# Editing a minibinder against a DUF4431 protein

The target is a DUF4431 domain-containing protein from Methyloceanibacter, and the sequence used here may be just one domain of it. The binder is a helical miniprotein of 64 residues.

Target sequence: MKHATWLLSLILMLAASSAQAASCLQANAPGEIAEGRLSLGQFEDAAGRPEQAFILTLPAPACLEGSEETDNIGDVATIHVYALDETLSAALRKFVGKEVQVRGTPFGAHTAHHHAPIMMDISEIDEI

Starting binder: MNKYVTEEDLEFFWDNYGENFTREAMQEFADKRGIDFDLENEEELEELKEKLRLFLRGEFTDEQ

Co-folded model of the target and the binder:
Amino acid sequence: MKHATWLLSLILMLAASSAQAASCLQANAPGEIAEGRLSLGQFEDAAGRPEQAFILTLPAPACLEGSEETDNIGDVATIHVYALDETLSAALRKFVGKEVQVRGTPFGAHTAHHHAPIMMDISEIDEI
Amino acid sequence: MNKYVTEEDLEFFWDNYGENFTREAMQEFADKRGIDFDLENEEELEELKEKLRLFLRGEFTDEQ
């Protein structure tokens, strides 16, 4: 009988393949996670008026995949995060300059008010 | 009593309040735009937040 050497090799190859399959954020899925340094960036709207946006700068590039063309974004270094919840909105302001984990619903940028390639409507933010 | 919100109103919100989504900022916005929301009322707060949510997603349209 041959050794279990073939089985061990197959298991290692399958494990490596599994690790590669979990890389992109899923567009319009709630509960997606991102981590990075939060900043408040200065930008402009379509008319050239100043506006600000919270930017999460990622330690490693992220991608986005989804069914809409605008929701398929290759590897990028920033996410524009926002929250309409009063508590989360205040937490975003408080955590500027900090390392954070956010949880939320990502989508692809497609208007002049979107200031990173990937957007995220957050439902949670925690300092890490 | 005017509860009609336009895309121009939501542009004004974004330009002047940006990422400040506190109840106080939203009420000040409504007052300045002449929109008769009382944002202590949770139902009216949720109505405005839904319009802002659509605007932030690039999906808001004025009434046809």
């Amino acid at each position: 009988m041959k050794h279990a050497t073939w089985l061990l090799s197959l298991i290692l190859m399958l494990a490596a393949s599994s690790a590669q399959a979990a890389s992109c954020l899923q567009a319009n899925a709630p509960g997606e996670i991102a981590e990075g340094r939060l900043s408040l960036g200065q930008f402009e709207d379509a008319a050239g008026r100043p506006e600000q946006a919270f930017i999460l700068t990622l330690p490693a590039p992220a991608c986005l995949e989804g069914s809409e063309e605008t929701d398929n974004i290759g590897d990028v270094a920033t996410i524009h995060v926002y929250a309409l919840d009063e508590t989360l909105s205040a937490a975003l302001r408080k955590f500027v300059g900090k390392e954070v984990q956010v949880r939320g619903t990502p989508f692809g940028a497609h208007t002049a008010h979107h200031h990173a390639p990937i957007m995220m409507d957050i439902s949670e933010i925690d300092e890490i | 009593m005017n509860k009609y919100v336009t895309e121009e109103d939501l542009e004004f919100f974004w330009d002047n309040y940006g990422e400040n989504f506190t109840r106080e900022a939203m009420q000040e916005f409504a007052d300045k735009r002449g929109i008769d929301f009382d944002l202590e009322n949770e139902e009216e707060l949720e109505e405005l937040k839904e319009k802002l949510r659509l605007f932030l997603r690039g999906e808001f349209t004025d009434e046809q």

The site on the target takes in strand residues such as Glu51, Phe54, His80 and Tyr82, a loop around Leu84, a helix bearing Ser89 and Arg93, and a histidine-rich loop that includes His113. All structures and binding effects described here are computed predictions, with nothing measured.

Every edit is to the binder. Each mutant is built on, and compared with, the parent sequence, meaning the best design up to that point.

## Glu11→Gln/Glu19→Ser

This mutant ranks worse than the starting design. In the parent sequence, Glu11 in the first helix hydrogen-bonds to the target's His113. Glu19, in the following loop, lies against target Phe54 and hydrogen-bonds to His80. Serine may be too short to stand in for it, but the mutant cannot be placed reliably on the target, and either edit could be responsible.

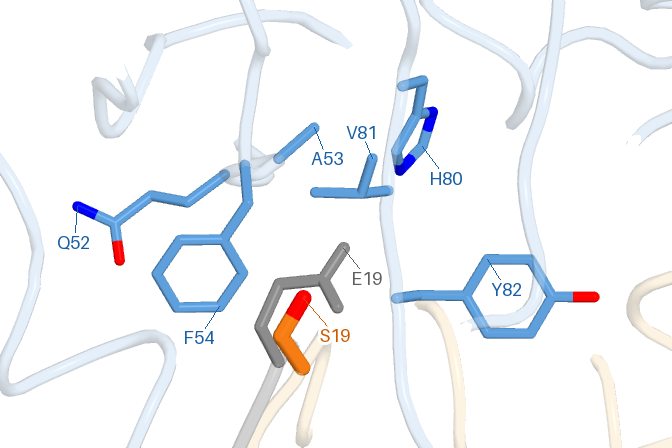
Glu19→Ser near target Phe54, His80 and Tyr82, with the old side chain in gray, the new one in orange and target residues in blue. Each close-up shows one of several predicted models, with close polar atoms joined by dashes; the text counts only contacts that most of the models share.

## Asn20→Leu

Asn20→Leu leaves the ranking about where it was. This loop residue only grazes the target's Ser89 and Arg93, and leucine does the same. Next door, binder Phe21 trades contact with target Ala83 for Asp85. Extra hydrophobicity seems to offer little without closer contact, and the edit is dropped.

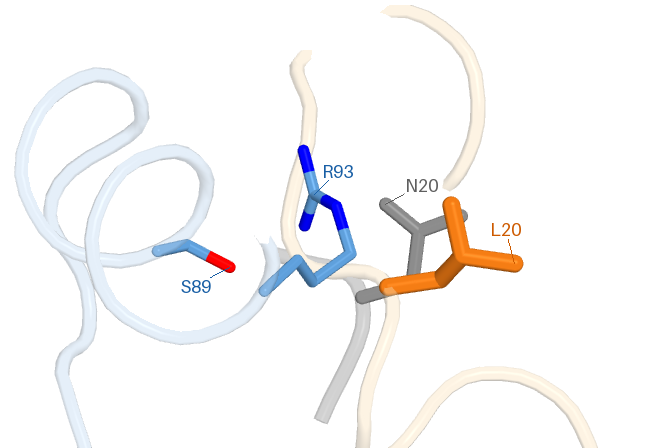
Asn20→Leu with target Ser89 and Arg93.

## Phe55→Glu

By the score, Phe55→Glu is inferior. Phe55, in the third helix, rests against the target's His113, and with glutamate the model finds no convincing arrangement for the complex. A carboxylate is probably a poor substitute for a nonpolar ring here.

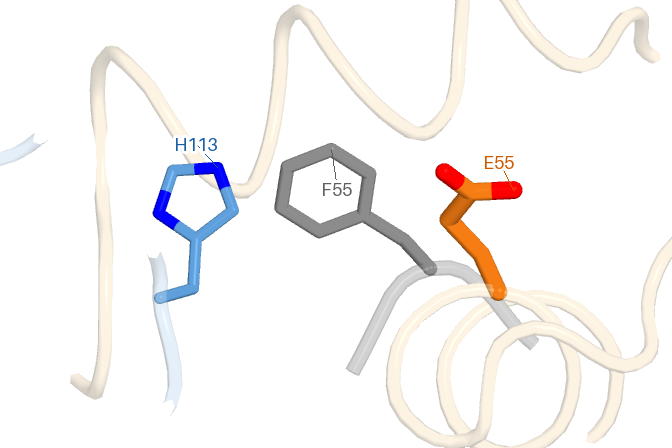
Phe55→Glu with target His113.

## Trp14→Leu/Lys49→Leu

The double mutant ranks far better and becomes the parent sequence. Trp14, in the first helix, packs against and hydrogen-bonds to the target's Glu51 and His113, whereas leucine keeps only the packing against His113. In the third helix, binder residue 49 touches target Leu84 both before and after.

Leucine is a natural partner for another leucine, and removing the bulky tryptophan might ease the fit, though the edits' contributions cannot be separated. The gain comes despite the lost hydrogen bonds.

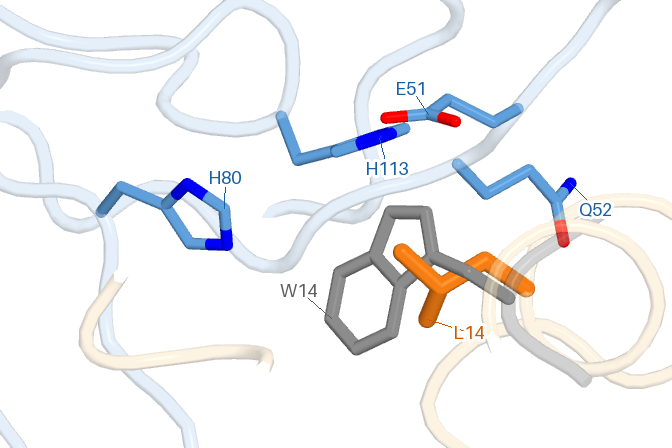
Trp14→Leu near target Glu51, His80 and His113.

## Leu14→Arg

With Leu14→Arg, the design ranks about level with the parent sequence. Arginine gives up the packing against target His113 and reaches Glu51, forming a salt bridge, and it also hydrogen-bonds to the backbone of target Gln52. Elsewhere, binder Leu52 gains contact with target Leu84, while binder Glu19 loses target Phe54. The exchanges appear to cancel, and Leu14 stays.

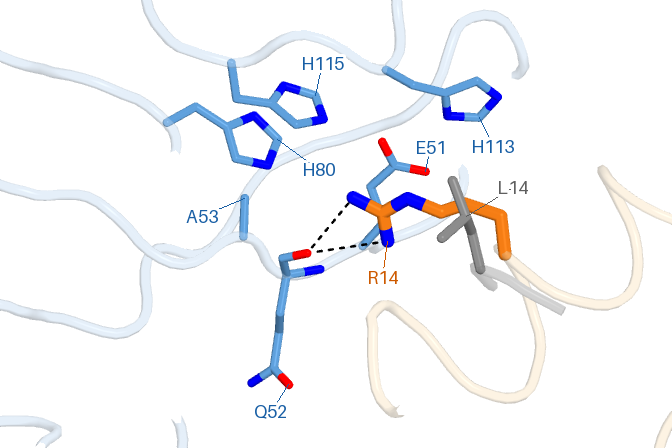
Leu14→Arg near target Glu51, Gln52 and His113.

## Leu56→Tyr/Arg57→Ile

This pair is far inferior by the score. Both residues sit in the third helix, where Leu56 nestles against the target's Tyr82 and Leu84, and Arg57 lies on target Phe107 while hydrogen-bonding to Asn28. Their backbones bond to target His114 and His110, respectively.

The mutant has no dependable model to inspect. Tyrosine may crowd the space leucine fills, and isoleucine lacks arginine's reach and polar tip.

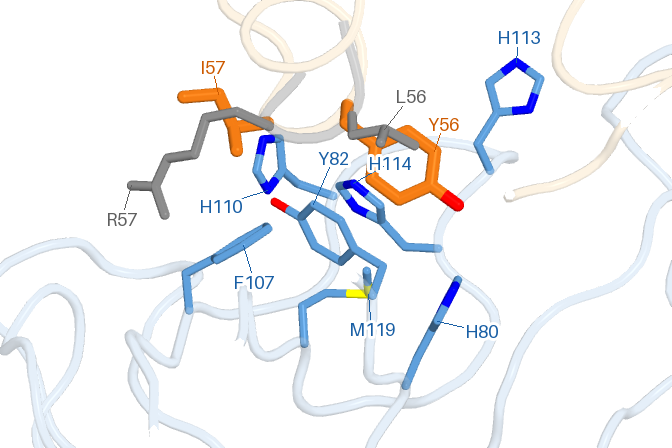
Leu56→Tyr/Arg57→Ile among target Tyr82, Phe107, His110 and His114.

## Leu14→Ala

Trimming Leu14 to alanine makes the design rank worse. Leucine packs against the target's His113, while alanine hardly reaches either His113 or Glu51. Since arginine is tolerated, the position seems to need enough length to meet the target, with some freedom in chemistry.

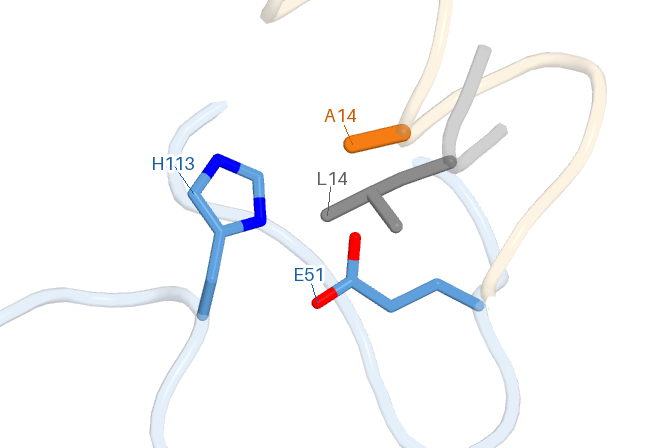
Leu14→Ala with target Glu51 and His113.

## Leu52→Met/Arg57→Thr

These two third-helix edits rank far worse, and the binder's placement becomes uncertain. Binder Leu52 only brushes target Leu84 in the parent sequence, and methionine is a mild substitution. Threonine, however, is probably too short to replace Arg57 against target Asn28 and Phe107. Arg57 is the likelier cause, although it is never edited alone.

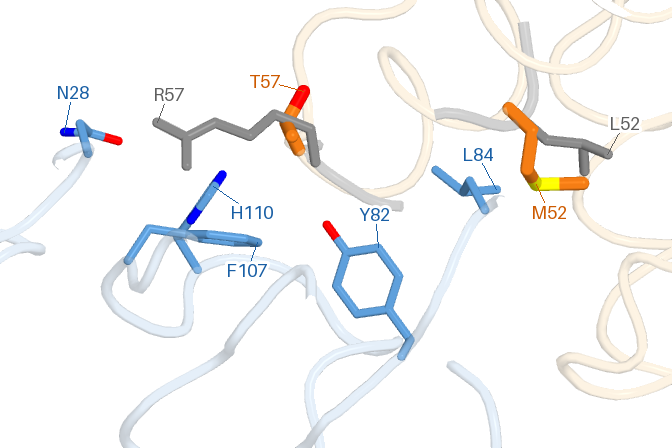
Leu52→Met/Arg57→Thr near target Asn28, Leu84 and Phe107.

## Glu19→Asp

Glu19→Asp is far inferior to the parent sequence by the score, and gives no trustworthy complex. Aspartate keeps the charge but is one methylene shorter, which may put the target's His80 and Phe54 out of reach. Negative charge alone evidently does not satisfy this position.

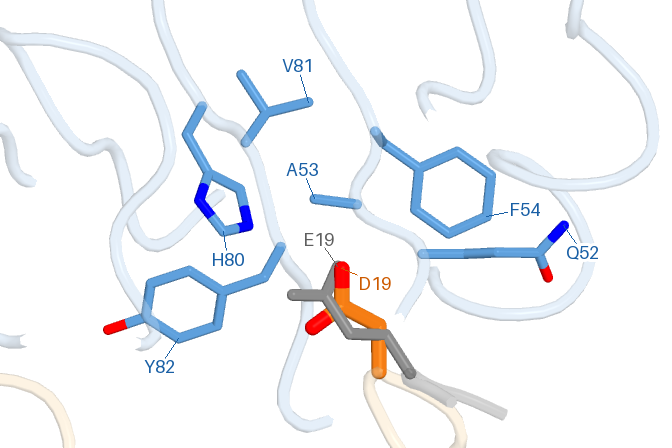
Glu19→Asp near target Phe54, His80 and Tyr82.

## Glu19→Trp

Tryptophan at position 19 ranks better, and the edit is carried forward. Glutamate's contact with target Phe54 and its hydrogen bonds to His80 and Ser89 give way to broad packing against Glu51, His80, Tyr82, His113 and Met119, plus a hydrogen bond to Glu51. Binder Leu52 also settles against target Leu84, while binder Phe55 eases away from His113.

An indole suits such surroundings, offering a wide face to rings and methionine and an NH to a carboxylate. Alongside the aspartate result, this suggests that filling the space matters more than charge.

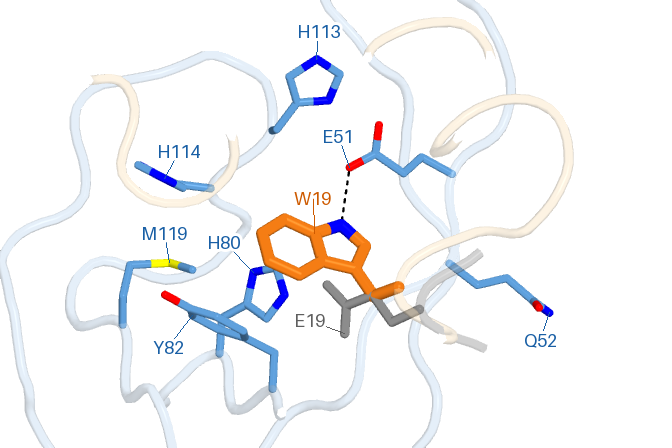
Glu19→Trp among target Glu51, His80, Tyr82, His113 and Met119.

## Arg23→Lys

The score hardly distinguishes Arg23→Lys from the parent sequence. Arg23, in the second helix, makes only glancing contact with the target's Glu86. The lysine version hydrogen-bonds to it through the binder's backbone, but shows no salt bridge. The two positive side chains look interchangeable, and arginine is retained.

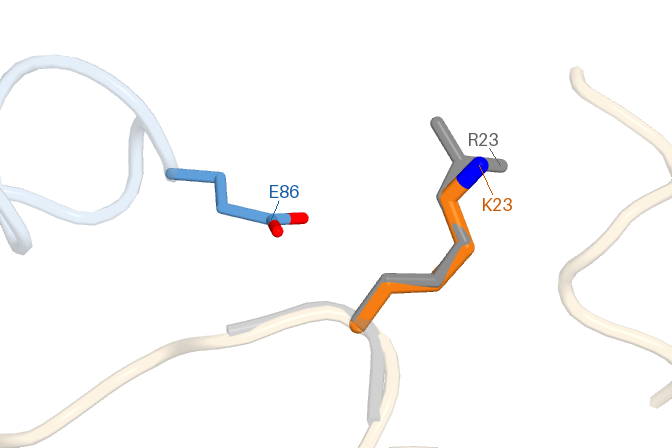
Arg23→Lys with target Glu86.

## Asn2→Arg/Leu10→Phe

This mutant is superior by the score and takes over as the parent sequence. Neither position 2, near the N-terminus, nor position 10, in the first helix, touches the target consistently before or after. Elsewhere, the backbone of binder Trp19 gains a hydrogen bond to the backbone of target Gln52, and that of binder Phe21 gains one to target Ser89. Binder Leu49 loses contact with target Leu84.

The edits may act by shifting the binder's own fold, but the contacts offer no direct explanation.

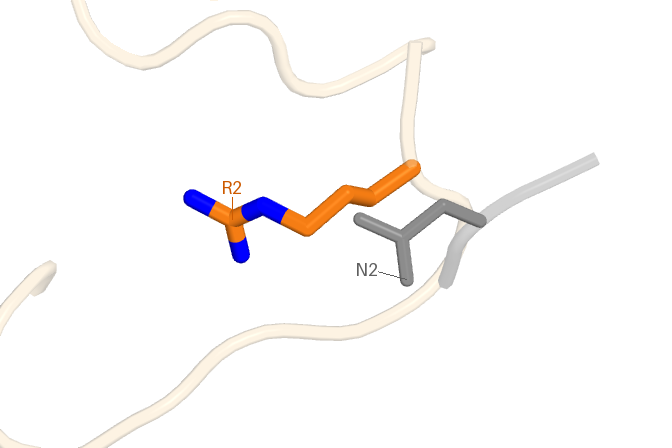
Asn2→Arg, with no target residue close enough to be drawn.

## Leu14→Asn/Asn20→Trp

Together, these edits rank far worse. Leu14 by now packs against both target Glu51 and His113; asparagine hydrogen-bonds to both but packs only against His113. Asn20 has come to hydrogen-bond to target Arg93, and tryptophan replaces that bond with packing across Leu40, Phe54 and Arg93.

The new contacts look attractive, but binder Trp19 and Phe21 lose their backbone bonds to target Gln52 and Ser89. A second tryptophan may displace the loop, or asparagine may be too small and polar for position 14.

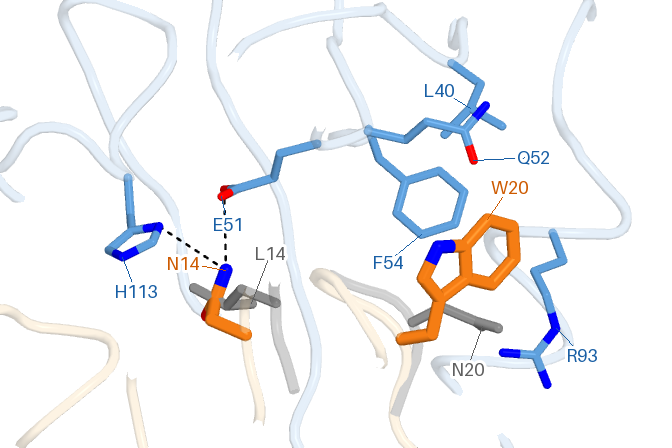
Leu14→Asn/Asn20→Trp near target Leu40, Glu51, Phe54, Arg93 and His113.

## Arg53→Tyr/Phe55→Asp

The result of this pair is far inferior by the score, with no reliable binding geometry. Binder Arg53, in the third helix, lies along target Leu84 and forms a salt bridge with Asp121, which tyrosine cannot reproduce. Phe55 now only skims target His113, but aspartate introduces the same charge that ranked worse as glutamate. Both edits are plausible causes.

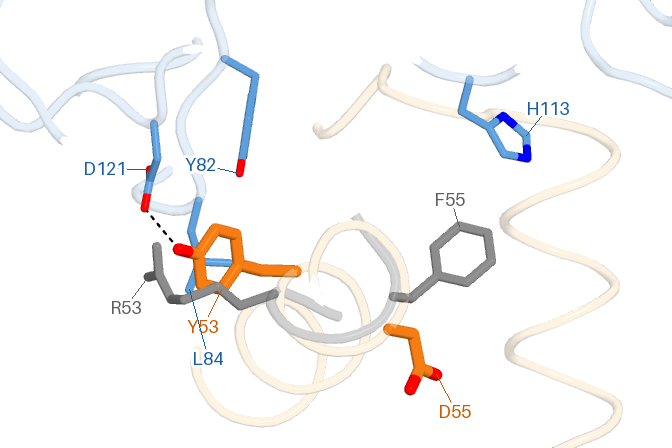
Arg53→Tyr/Phe55→Asp near target Tyr82, Leu84, His113 and Asp121.

## Arg53→Val

On its own, Arg53→Val ranks worse. Valine still touches the target's Leu84, but the salt bridge to Asp121 disappears, as does the backbone bond from binder Phe21 to target Ser89. Arginine's charged tip therefore seems to matter, although valine's lower helix propensity could also contribute.

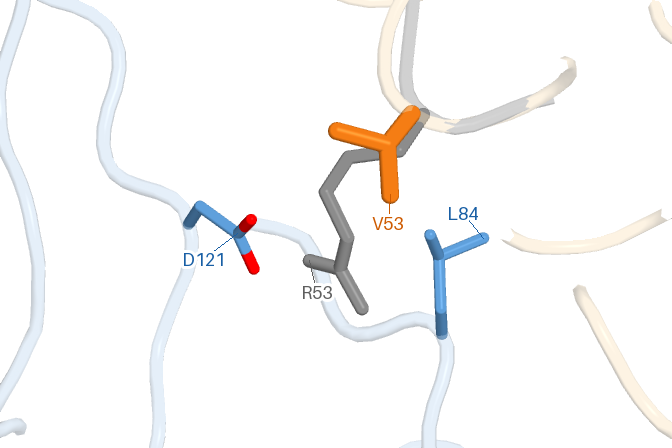
Arg53→Val with target Leu84 and Asp121.

## Phe21→Glu/Phe55→Leu

Replacing these two phenylalanines gives a mutant that ranks far worse and cannot be positioned with confidence. Phe21 covers the target's Leu84, and glutamate would bring a charge to that nonpolar spot, close to acidic Asp85 and Glu86. Leucine at position 55, which has little contact with target His113, looks gentler, though its effect is not isolated.

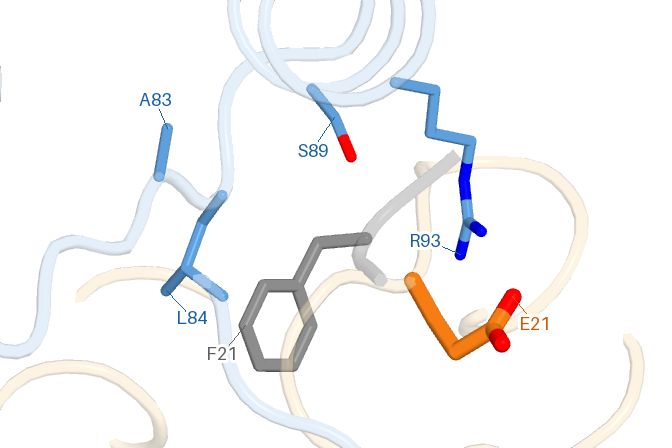
Phe21→Glu near target Ala83, Leu84, Ser89 and Arg93.

## Glu11→Arg/Asp15→Arg

Reversing both charges in the first helix is neither superior nor inferior to any real degree. The original acids sit unfavorably near target Asp45, and Asp15 also near Glu51. The arginines remove that repulsion, but position 11 loses its hydrogen bond to target His113, and position 15 exchanges a salt bridge with target Arg49 for a like-charge encounter. Binder Trp19 and Asn20 lose hydrogen bonds too, while Phe55 regains target His113.

On this patch of mixed charge, gains and losses apparently balance. Neither edit is kept.

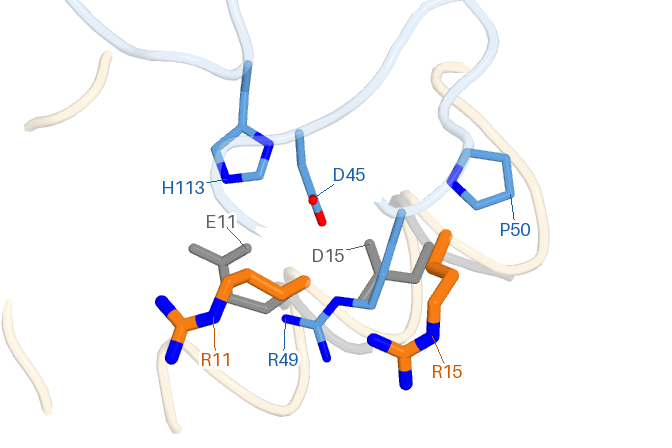
Glu11→Arg/Asp15→Arg near target Asp45, Arg49 and His113.

## Asn20→Tyr/Thr22→Gln

This mutant ranks better, and both loop edits are kept. Tyrosine gives up asparagine's hydrogen bond to target Arg93 and packs against Phe54, Ser89 and Arg93. Position 22 stays peripheral, shifting its light contact from target Ser89 and Arg93 to Glu86. Binder Phe21 spreads onto target Asp85 and Glu86, although Trp19 loses its backbone bond to target Gln52, and Leu14 its contact with Glu51.

A ring between phenylalanine and arginine is a plausible source of the gain, but the glutamine edit may share in it.

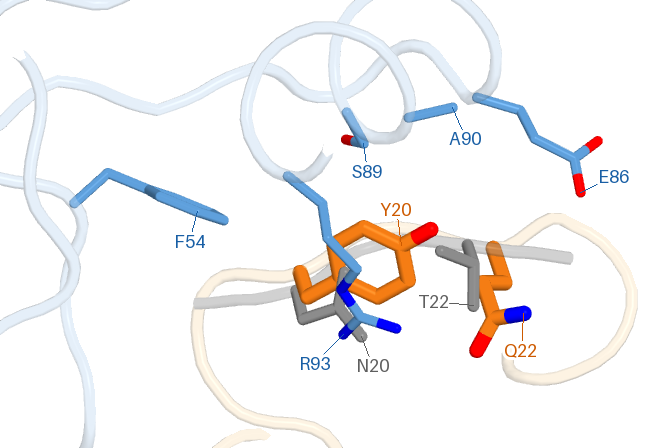
Asn20→Tyr/Thr22→Gln near target Phe54, Glu86, Ser89 and Arg93.

## The resulting design

The best design overall carries Asn2→Arg/Leu10→Phe/Trp14→Leu/Glu19→Trp/Asn20→Tyr/Thr22→Gln/Lys49→Leu. It ranks far better than the start, and its interface is predicted with confidence.

Final binder: MRKYVTEEDFEFFLDNYGWYFQREAMQEFADKRGIDFDLENEEELEELLEKLRLFLRGEFTDEQ

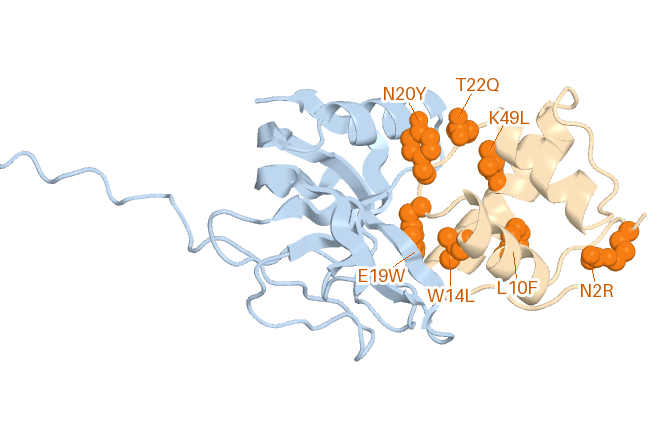
The whole final complex, with the target in pale blue, the binder in pale orange and side chains that differ from the start as orange spheres.

## What this target wants

The predictions favor an aromatic loop at binder positions 19 to 21. Tryptophan at 19, the best-supported single edit, fills the space by target His80, Tyr82, His113 and Met119. Tyrosine at 20 meets target Phe54 and Arg93, and phenylalanine at 21 covers Leu84. In the first helix, position 14 does well with leucine against target His113, or arginine reaching Glu51.

In the third helix, the models favor nonpolar residues around target Leu84, notably Leu56, along with Arg53 for target Asp121 and Arg57 for target Asn28 and Phe107. The case for binder positions 20, 21, 56 and 57 rests on paired edits and is less certain.

The predictions argue against short side chains at 14 and 19, an acid at 55 and removal of the charge at 53, and more tentatively against an acid at 21 or a shorter residue at 57. Added hydrogen bonds or salt bridges do not reliably improve the ranking, especially when they come at the expense of packing.